# An antibody Fv against Sm D2

The starting design is an antibody Fv that sits across the strands of its target and reaches onto a neighboring helix. The target is small nuclear ribonucleoprotein Sm D2 from leotiomyceta, a member of the Sm ring at the core of spliceosomal particles.

Target sequence: MVDAKIQELMSKPRSELTEYEVAQVEEHELTTGPLSILQTAVRSRTQVLISCRNNRKILARVKAFDRHCNMVLENAKEMWTETPRLSNGSMGRKVNKDRFISKLFLRGDSVILVLLS

Starting design: VH: DVQLQESGPSLVKPSQTLSLTCSVTGDSVSNNDWSWIRKFPGNRLEYMGFVLSTGTTSYNPSLKSRISITRDTSKNQYYLDLNSVTTEDTATYYCANLILDYWGQGTLVTVSA VL: DIVLTQSPATLSVTPGNSVSLSCRASQSIVNALHWYQQKSHESPRLLIKYTSTLVSGIPSRFSGSGSGTDFTLSINSVETEDFGMYFCQQMFKIPLTFGGGTKLEIK

The two are predicted to dock like this:
């Protein structure tokens, strides 16, 4: 449910808002936008599946995030594919790769999709 | 652009394995994430599962390990295997990408003795 | 599992009138709700993603709204090609699930 007062506040520059009004807008952003999926993931401590623009897939727990969807991930399984170059110079078959990273910083602009698992 | 086409048997007997093929054109099967969906008589849709470009799969728990989704990059195809079918598995089966903006045309599979 | 309940099951409308279709989730899915149209003997077609984002090529008479658990698909001035089935689908949590559908038919 979107409050008409909140919509009015969001149309103004943040410099024109009182501290109380900024808090109202920030709460709305945390409950209704892409950030709210991440907030739910942090609160529930649920593993998430993250699809990234560079064809990387990540299974991890979200420890923290910011309003640009930059994330600190824990116990991450990073998965991707590679096409190796053979000794004769030609391209080989795609191989699936993964690695475990105890703590991973992920830039928000690389994120396509977040699913709670 | 990307096109998907289901193929396989239209009739399967109970207790057998239902095996379907999705042929992908316009992209490599290894470059995207793919799914299977079915529509039962009565218009109920079920998201059966998906395979990521990395080979990782996720299956609907309602299918109780009866389901397998695999790929063959040399044929540019991915597959559905559903074991131990019953008449309740009668449905139209669709292949699609993970986010469901590309769909095949669907194939009706009837499970009957 | 997240259950999506669509209402009404059937909606009869005279072309030119406007309609709203409801989808309610059993728990908050934030805004991760998509809408599909499926006509007889066709595959589903994505109309709206993430509650309100209209897909390229879909007429502007379609719009979506809502958040959390209550979502609405609106069609302003229904056209004859709009009749068929409409499904909501959540892209929030595995397993991904669909609503039961609303049939839009000519009055």
């Amino acid at each position: 449910m979107v409050d008409a007062k909140i919509q009015e506040l969001m149309s103004k520059p943040r410099s024109e808002l009182t501290e109380y009004e900024v808090a109202q807008v920030e709460e709305h952003e945390l409950t209704t936008g892409p950030l709210s999926i991440l907030q739910t993931a942090v609160r529930s401590r649920t593993q998430v599946l993250i699809s990234c623009r560079n064809n990387r897939k990540i299974l991890a727990r979200v420890k923290a995030f910011d309003r640009h969807c930059n994330m600190v991930l824990e116990n991450a399984k990073e998965m991707w594919t590679e096409t190796p170059r053979l000794s004769n110079g030609s391209m080989g078959r795609k191989v699936n790769k993964d690695r475990f990273i105890s703590k991973l910083f992920l830039r928000g602009d690389s994120v396509i999709l977040v699913l709670l698992s | 652009d990307v096109q998907l086409q289901e193929s396989g048997p239209s009739l399967v007997k109970p207790s057998q394995t239902l095996s379907l093929t999705c042929s992908v054109t316009g992209d490599s099967v290894s470059n995207n994430d793919w799914s299977w969906i079915r529509k039962f008589p009565g218009n109920r849709l079920e998201y059966m599962g998906f395979v990521l470009s990395t080979g990782t799969t996720s299956y609907n728990p309602s299918l109780k390990s009866r389901i397998s989704i695999t790929r063959d990059t040399s044929k540019n195809q991915y597959y559905l295997d559903l074991n131990s079918v019953t008449t309740e598995d009668t449905a139209t089966y669709y292949c699609a990408n993970l986010i469901l903006d590309y769909w095949g045309q669907g194939t009706l599979v009837t499970v009957s003795a | 599992d997240i259950v999506l309940t669509q209402s009404p099951a059937t909606l009869s409308v005279t072309p030119g009138n406007s309609v709203s279709l409801s989808c309610r989730a059993s728990q908050s899915i934030v805004n991760a709700l998509h809408w599909y149209q499926q006509k007889s003997h066709e595959s589903p077609r994505l109309l709206i993603k993430y509650t309100s984002t209209l897909v390229s090529g879909i007429p502007s008479r379609f719009s979506g709204s809502g958040s959390g658990t209550d979502f609405t698909l609106s069609i302003n001035s229904v056209e004859t090609e709009d009749f068929g089935m409409y499904f909501c689908q959540q892209m929030f949590k595995i397993p991904l699930t669909f609503g039961g559908g609303t049939k839009l038919e000519i009055k």

Residues are numbered sequentially along each chain, without an antibody numbering scheme. All structures and binding outcomes here are computed, and none has been measured.

In the heavy chain, VH N31 hydrogen-bonds to target K94, and VH D33 forms a salt bridge with target K57. VH F50 and L52 rest against target L49, while VH T54 lies against target M79 and W80 and makes a backbone hydrogen bond to target N96.

In the light chain, VL V30 meets the target helix at S36 and I37. VL M91, F92, K93 and I94 run along the target's C-terminal residues, L115 to S117, and VL F92 and I94 form main-chain hydrogen bonds with the backbone of target L116.

## CDR-H1 and the CDR-L3 strand pairing

VH S30R, in CDR-H1, makes computed binding go down. The serine only grazes K94 in a target loop, whereas the arginine lies against it. The added contact brings a positive side chain next to another positive side chain, which may cost more than the packing returns. The starting sequence remains the working design.

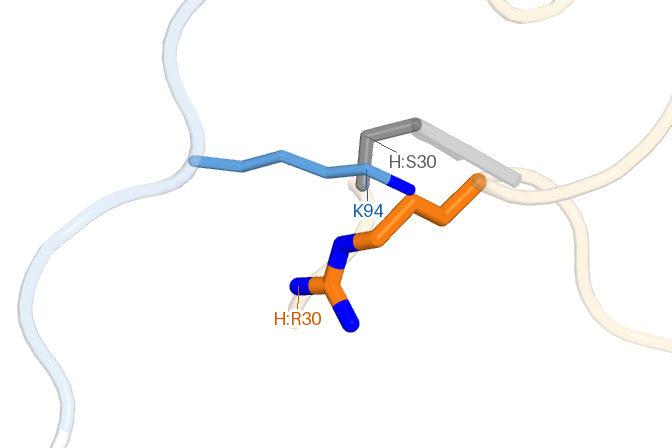
VH S30R beside target K94, with the old side chain in gray, the new one in orange and the target in blue. Here and below, any dashes link polar atoms that lie close in one sampled model; the text follows the consensus of the predictions, so the two can differ.

With VL K93L, in CDR-L3, predicted affinity decreases. The lysine lies against target L116, so leucine might seem a natural partner, but the variant cannot be placed reliably on the target. Lysine may suit this spot because its carbon chain can touch a hydrophobic residue while its charged tip stays in water. VL K93 is retained.

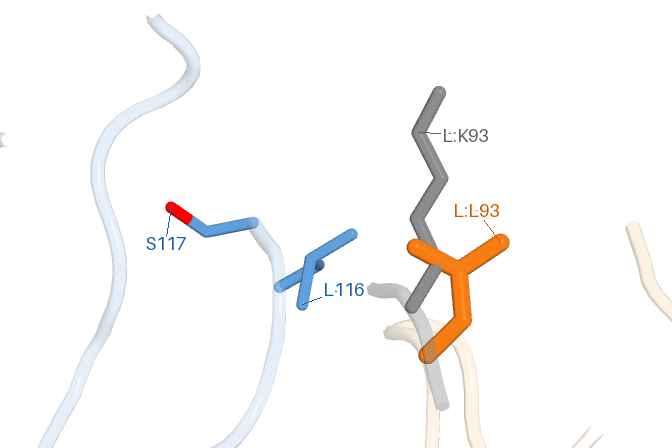
VL K93L with target L116 and S117.

The pair VH N32F and VL M91I is computed to be strongly unfavorable. VH N32, in CDR-H1, has no lasting contact with the target, while VL M91, in CDR-L3, rests on target L115. The variant's binding geometry is uncertain. A bulky ring could disturb CDR-H1, or a branched isoleucine could fit less well than flexible methionine, but the effects cannot be separated. Neither mutation is kept.

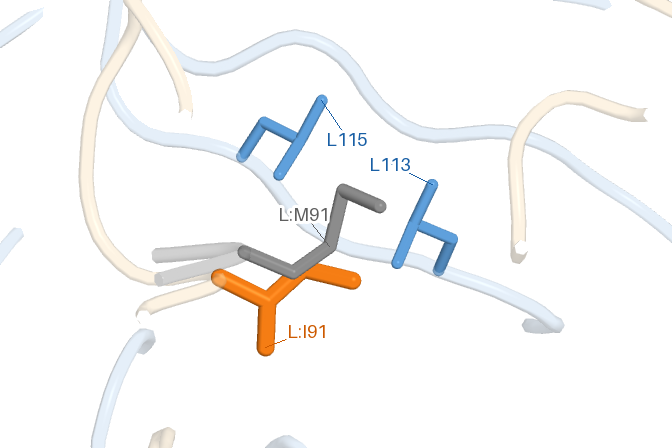
VL M91I with target L113 and L115.

Computed binding goes down sharply with VL F92N. This CDR-L3 phenylalanine spans target I37 and T40 on the helix and L116 on the strand, and its backbone pairs with that of target L116. Asparagine could in principle preserve the backbone pairing, yet no dependable arrangement emerges for it. The large nonpolar ring probably matters in its own right, and it stays.

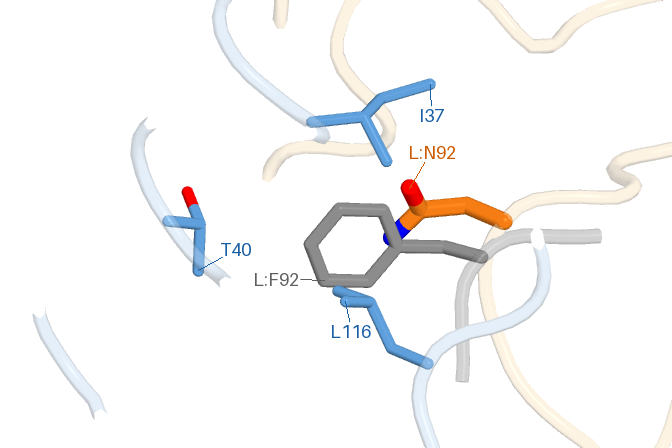
VL F92N with target I37, T40 and L116.

## Side chains facing the target strands

VH F50Y, in CDR-H2, is predicted to be very harmful. The phenylalanine sits against L49 on a target strand, and tyrosine adds only a hydroxyl. The variant has no trustworthy placement, so the cause is an inference: the site may lack either room for that hydroxyl or a hydrogen-bond partner for it. The working design keeps phenylalanine.

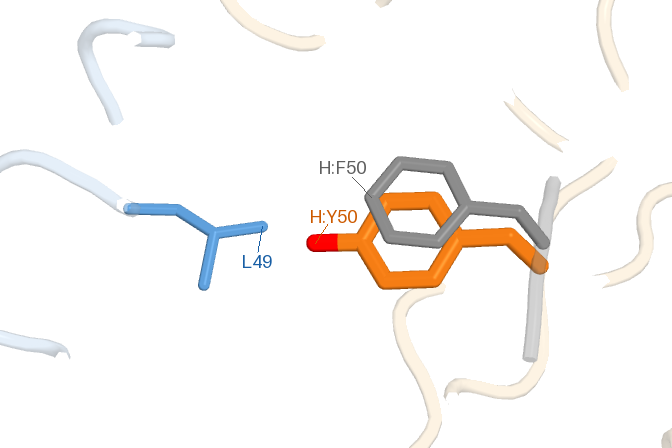
VH F50Y with target L49.

VL I94V shortens a CDR-L3 side chain, and predicted affinity decreases. The isoleucine touches target L115 and S117 while its backbone pairs with target L116. Where the valine would sit is unclear. It has the same branching with one carbon fewer, so reduced reach toward the end of the target strand is a plausible cause. The mutation is dropped.

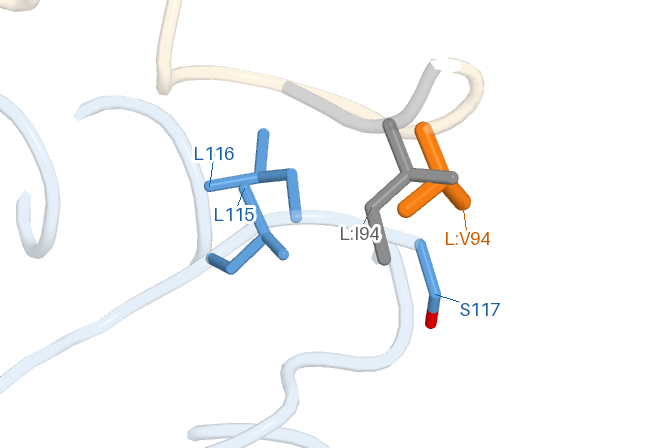
VL I94V with target L115, L116 and S117.

With VH T54V, in CDR-H2, computed binding goes up. Valine preserves the threonine's contacts with target M79 and W80 and the backbone hydrogen bond to target N96, and it adds packing against target K57 and T81. The side chains have nearly the same shape, with a methyl replacing the hydroxyl. A fully nonpolar group seems to suit this patch, where methionine, tryptophan and the carbon chain of a lysine offer hydrophobic surface. This variant becomes the working design.

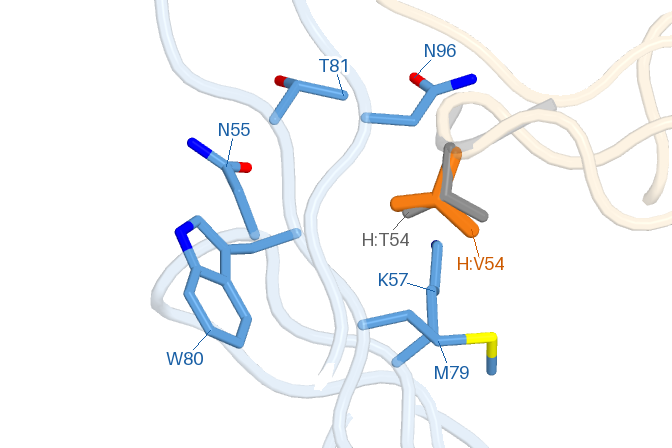
VH T54V with target N55, K57, M79, W80, T81 and N96.

## The heavy-chain loops

Combining VH D33N in CDR-H1 with VH S53R in CDR-H2 makes predicted affinity decrease steeply. In the working design, VH D33 forms the salt bridge with target K57, and VH S53 only skims target K57, T81 and N96. The variant is not reliably positioned. Removing a negative charge and adding a positive one near the same lysine could both hurt, though neither mutation is tested alone. Both are discarded.

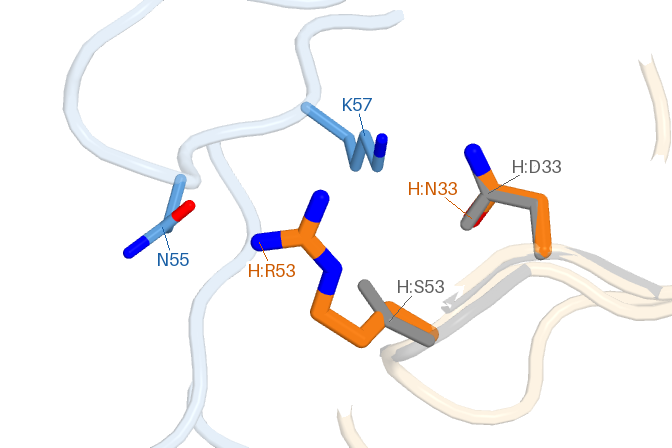
VH S53R and D33N, with the variant laid onto the earlier design's pose, beside target N55 and K57.

VH N31D, in CDR-H1, leaves computed binding about the same. The asparagine's hydrogen bond to target K94 becomes a salt bridge. Charged groups are costly to take out of water, which may offset the new attraction to this loop lysine. The working design keeps asparagine.

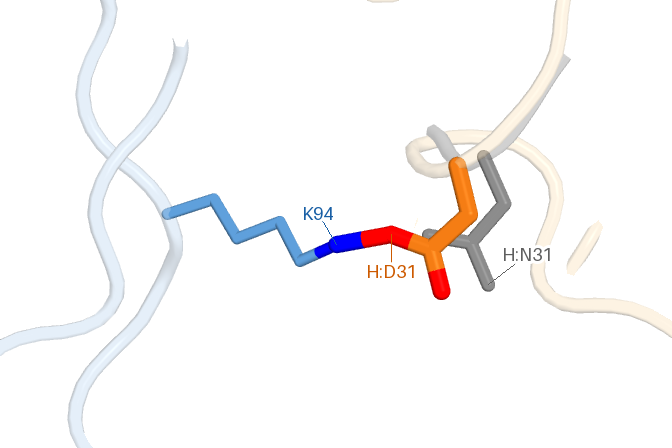
VH N31D with target K94.

VH V54L is computed to be highly unfavorable. The CDR-H2 valine fits against target K57, M79, W80 and T81, with its backbone bonded to target N96, while the leucine variant has no well-defined placement. Taken together, threonine, valine and leucine suggest that hydrophobicity alone is insufficient here. The site appears to prefer a compact nonpolar side chain, perhaps one branched close to the backbone. Valine stays.

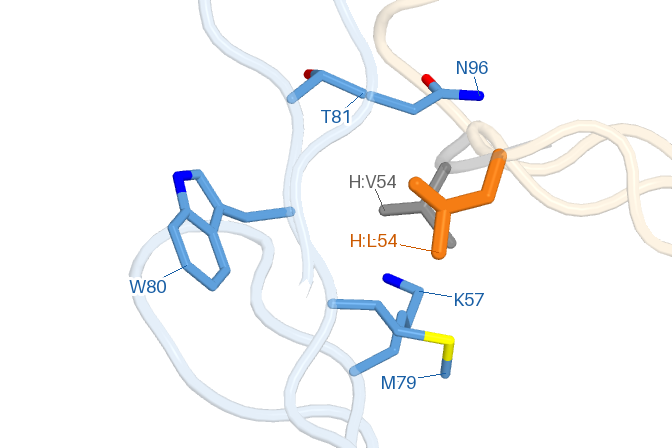
VH V54L with target K57, M79, W80, T81 and N96.

When VH T56I in CDR-H2 is paired with VH L98Y in CDR-H3, computed binding goes far down. Both original residues make only glancing contact, VH T56 with target M79 and VH L98 with target L113. Larger side chains might be expected to close those gaps, but the modelled complex is too uncertain to show where they go. The contacts do not explain the loss or assign it to either mutation, and neither is carried forward.

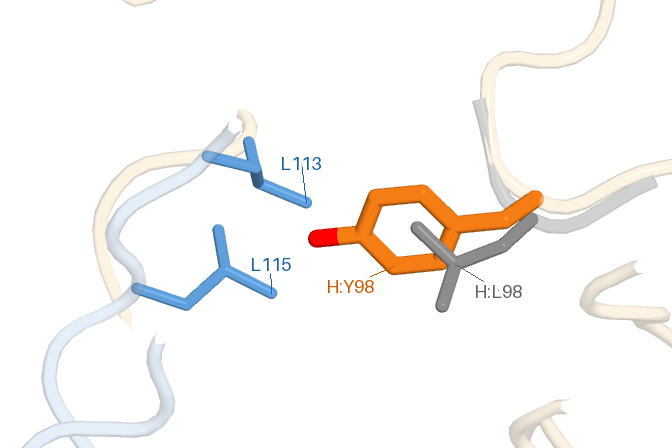
VH L98Y, with the variant laid onto the earlier design's pose, beside target L113 and L115.

## CDR-L1 at the helix and CDR-H2 at the strands

VL V30G, in CDR-L1, is predicted to be helpful. In the working design the valine leans on target S36, whereas glycine makes a backbone hydrogen bond to that residue. Contacts also appear elsewhere: VL S28 hydrogen-bonds to the backbone of target T31, VL N31 settles against target P34, and framework residue VL S67 meets target T32. Removing the side chain probably lets the loop approach more closely or adopt a shape that valine resists. VL G30 joins the working design.

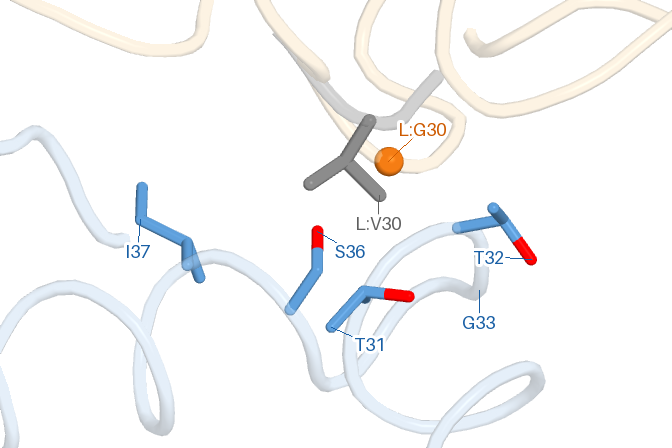
VL V30G with target T31, T32, G33, S36 and I37.

With VH S53N and VL A32K together, predicted affinity increases. In CDR-H2, the serine's faint contacts give way to hydrogen bonds from VH N53 to target K57 and the backbone of target N55. In CDR-L1, where alanine has no persistent contact, VL K32 hydrogen-bonds to the backbone of target P34 and lies along target I37. Meanwhile, VL D70 loses contact with target M1, and VL F92 with target S36.

Both longer side chains seem to reach polar groups that their predecessors cannot, although the predicted gain belongs to the pair and cannot be divided between them. Both mutations enter the working design.

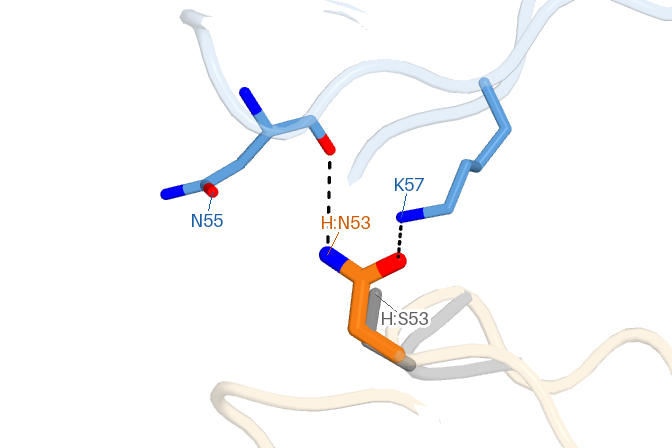
VH S53N with target N55 and K57.

## CDR-H3 and CDR-H1 at the margins

VH I99L, in CDR-H3, is predicted to be harmless but brings no clear gain. Isoleucine and leucine each just brush target L113, and the variant loses the contact between VL I94 and target S117. Moving a branch point probably matters little where the side chain is so loosely engaged. VH I99 is retained.

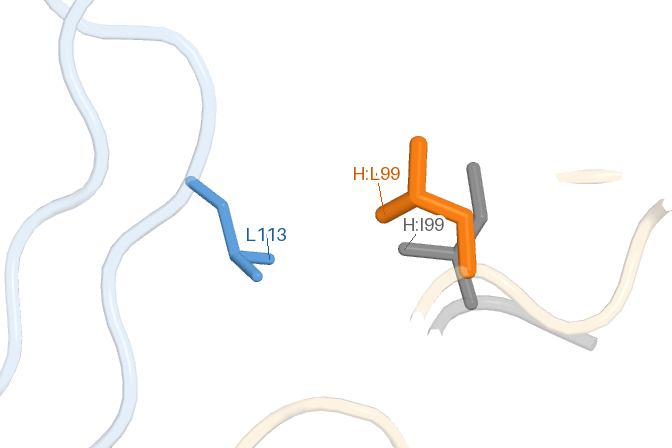
VH I99L with target L113.

Making VH N31D and VH I99L together leaves predicted affinity essentially unchanged. VH D31 forms a salt bridge with target K94 in place of the hydrogen bond, and VH L99 remains at the fringe of target L113. There is no sign that the mutations reinforce each other, and the pair is not adopted.

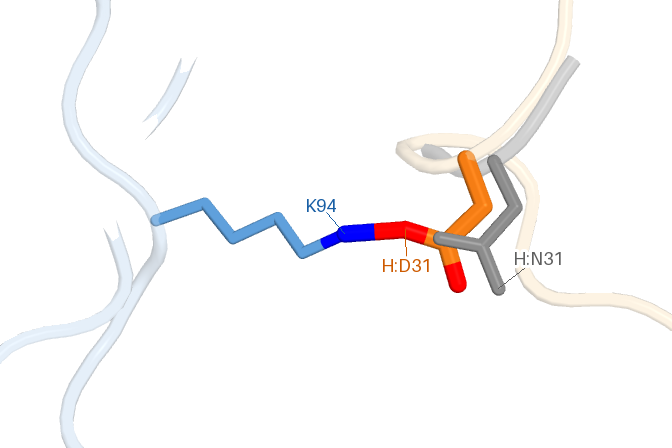
VH N31D, from the paired variant, with target K94.

VH N31D alone, now on the current working design, is computed to be neutral. The hydrogen bond to target K94 again becomes a salt bridge. The agreement across backgrounds suggests that a neutral polar partner serves this lysine about as well as a charged one. VH N31 stays.

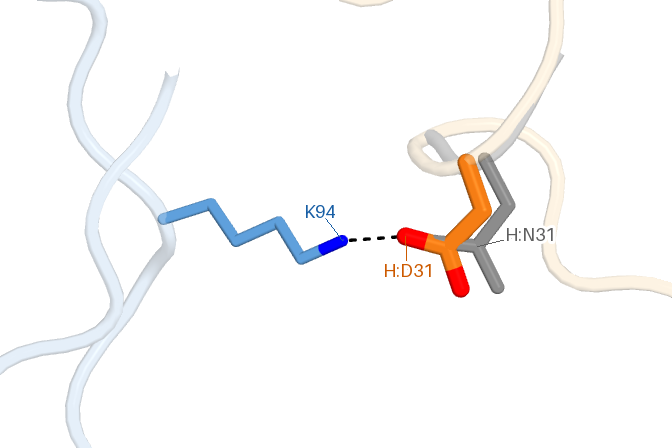
VH N31D as a single mutation, with target K94.

## The whole interface

The best design overall carries VH S53N, VH T54V, VL V30G and VL A32K. Its computed binding is far above that of the starting design, and its interface is predicted with confidence.

Final design: VH: DVQLQESGPSLVKPSQTLSLTCSVTGDSVSNNDWSWIRKFPGNRLEYMGFVLNVGTTSYNPSLKSRISITRDTSKNQYYLDLNSVTTEDTATYYCANLILDYWGQGTLVTVSA VL: DIVLTQSPATLSVTPGNSVSLSCRASQSIGNKLHWYQQKSHESPRLLIKYTSTLVSGIPSRFSGSGSGTDFTLSINSVETEDFGMYFCQQMFKIPLTFGGGTKLEIK

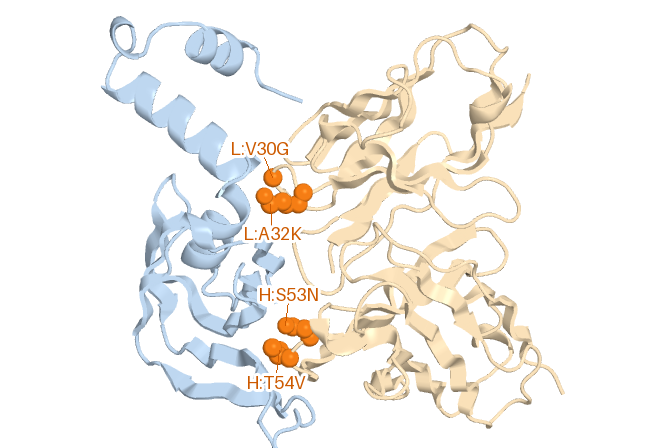
The whole final complex, with the target in pale blue, the binder in pale orange and the side chains that differ from the start as orange spheres.

## What Sm D2 wants from a binder

The predictions favor a CDR-L3 that pairs its backbone with target L116 and covers the nonpolar surface around it. That means an aromatic ring at VL 92 reaching target I37 and T40, isoleucine over valine at VL 94, and lysine over leucine at VL 93, with VL M91 resting on target L115. In CDR-H2, they favor phenylalanine at VH 50 beside VH L52 on target L49, and a compact valine at VH 54 against target M79 and W80.

Around these patches, the predictions favor well-placed polar groups. Glycine at VL 30 allows backbone bonding to the target helix. Asparagine at VH 53 and lysine at VL 32, supported only as a pair, reach the target backbone. VH D33 supplies the countercharge for target K57, and either asparagine or aspartate at VH 31 suits target K94.

The predictions argue against arginine at VH 30 beside target K94, a small polar residue at VL 92, an added hydroxyl at VH 50 and the larger leucine at VH 54. They also disfavor the paired mutations that make the surroundings of target K57 more positive, as well as VH N32F with VL M91I and VH T56I with VH L98Y. At the hydrophobic contacts, even a conservative change in size or polarity can carry a large predicted cost.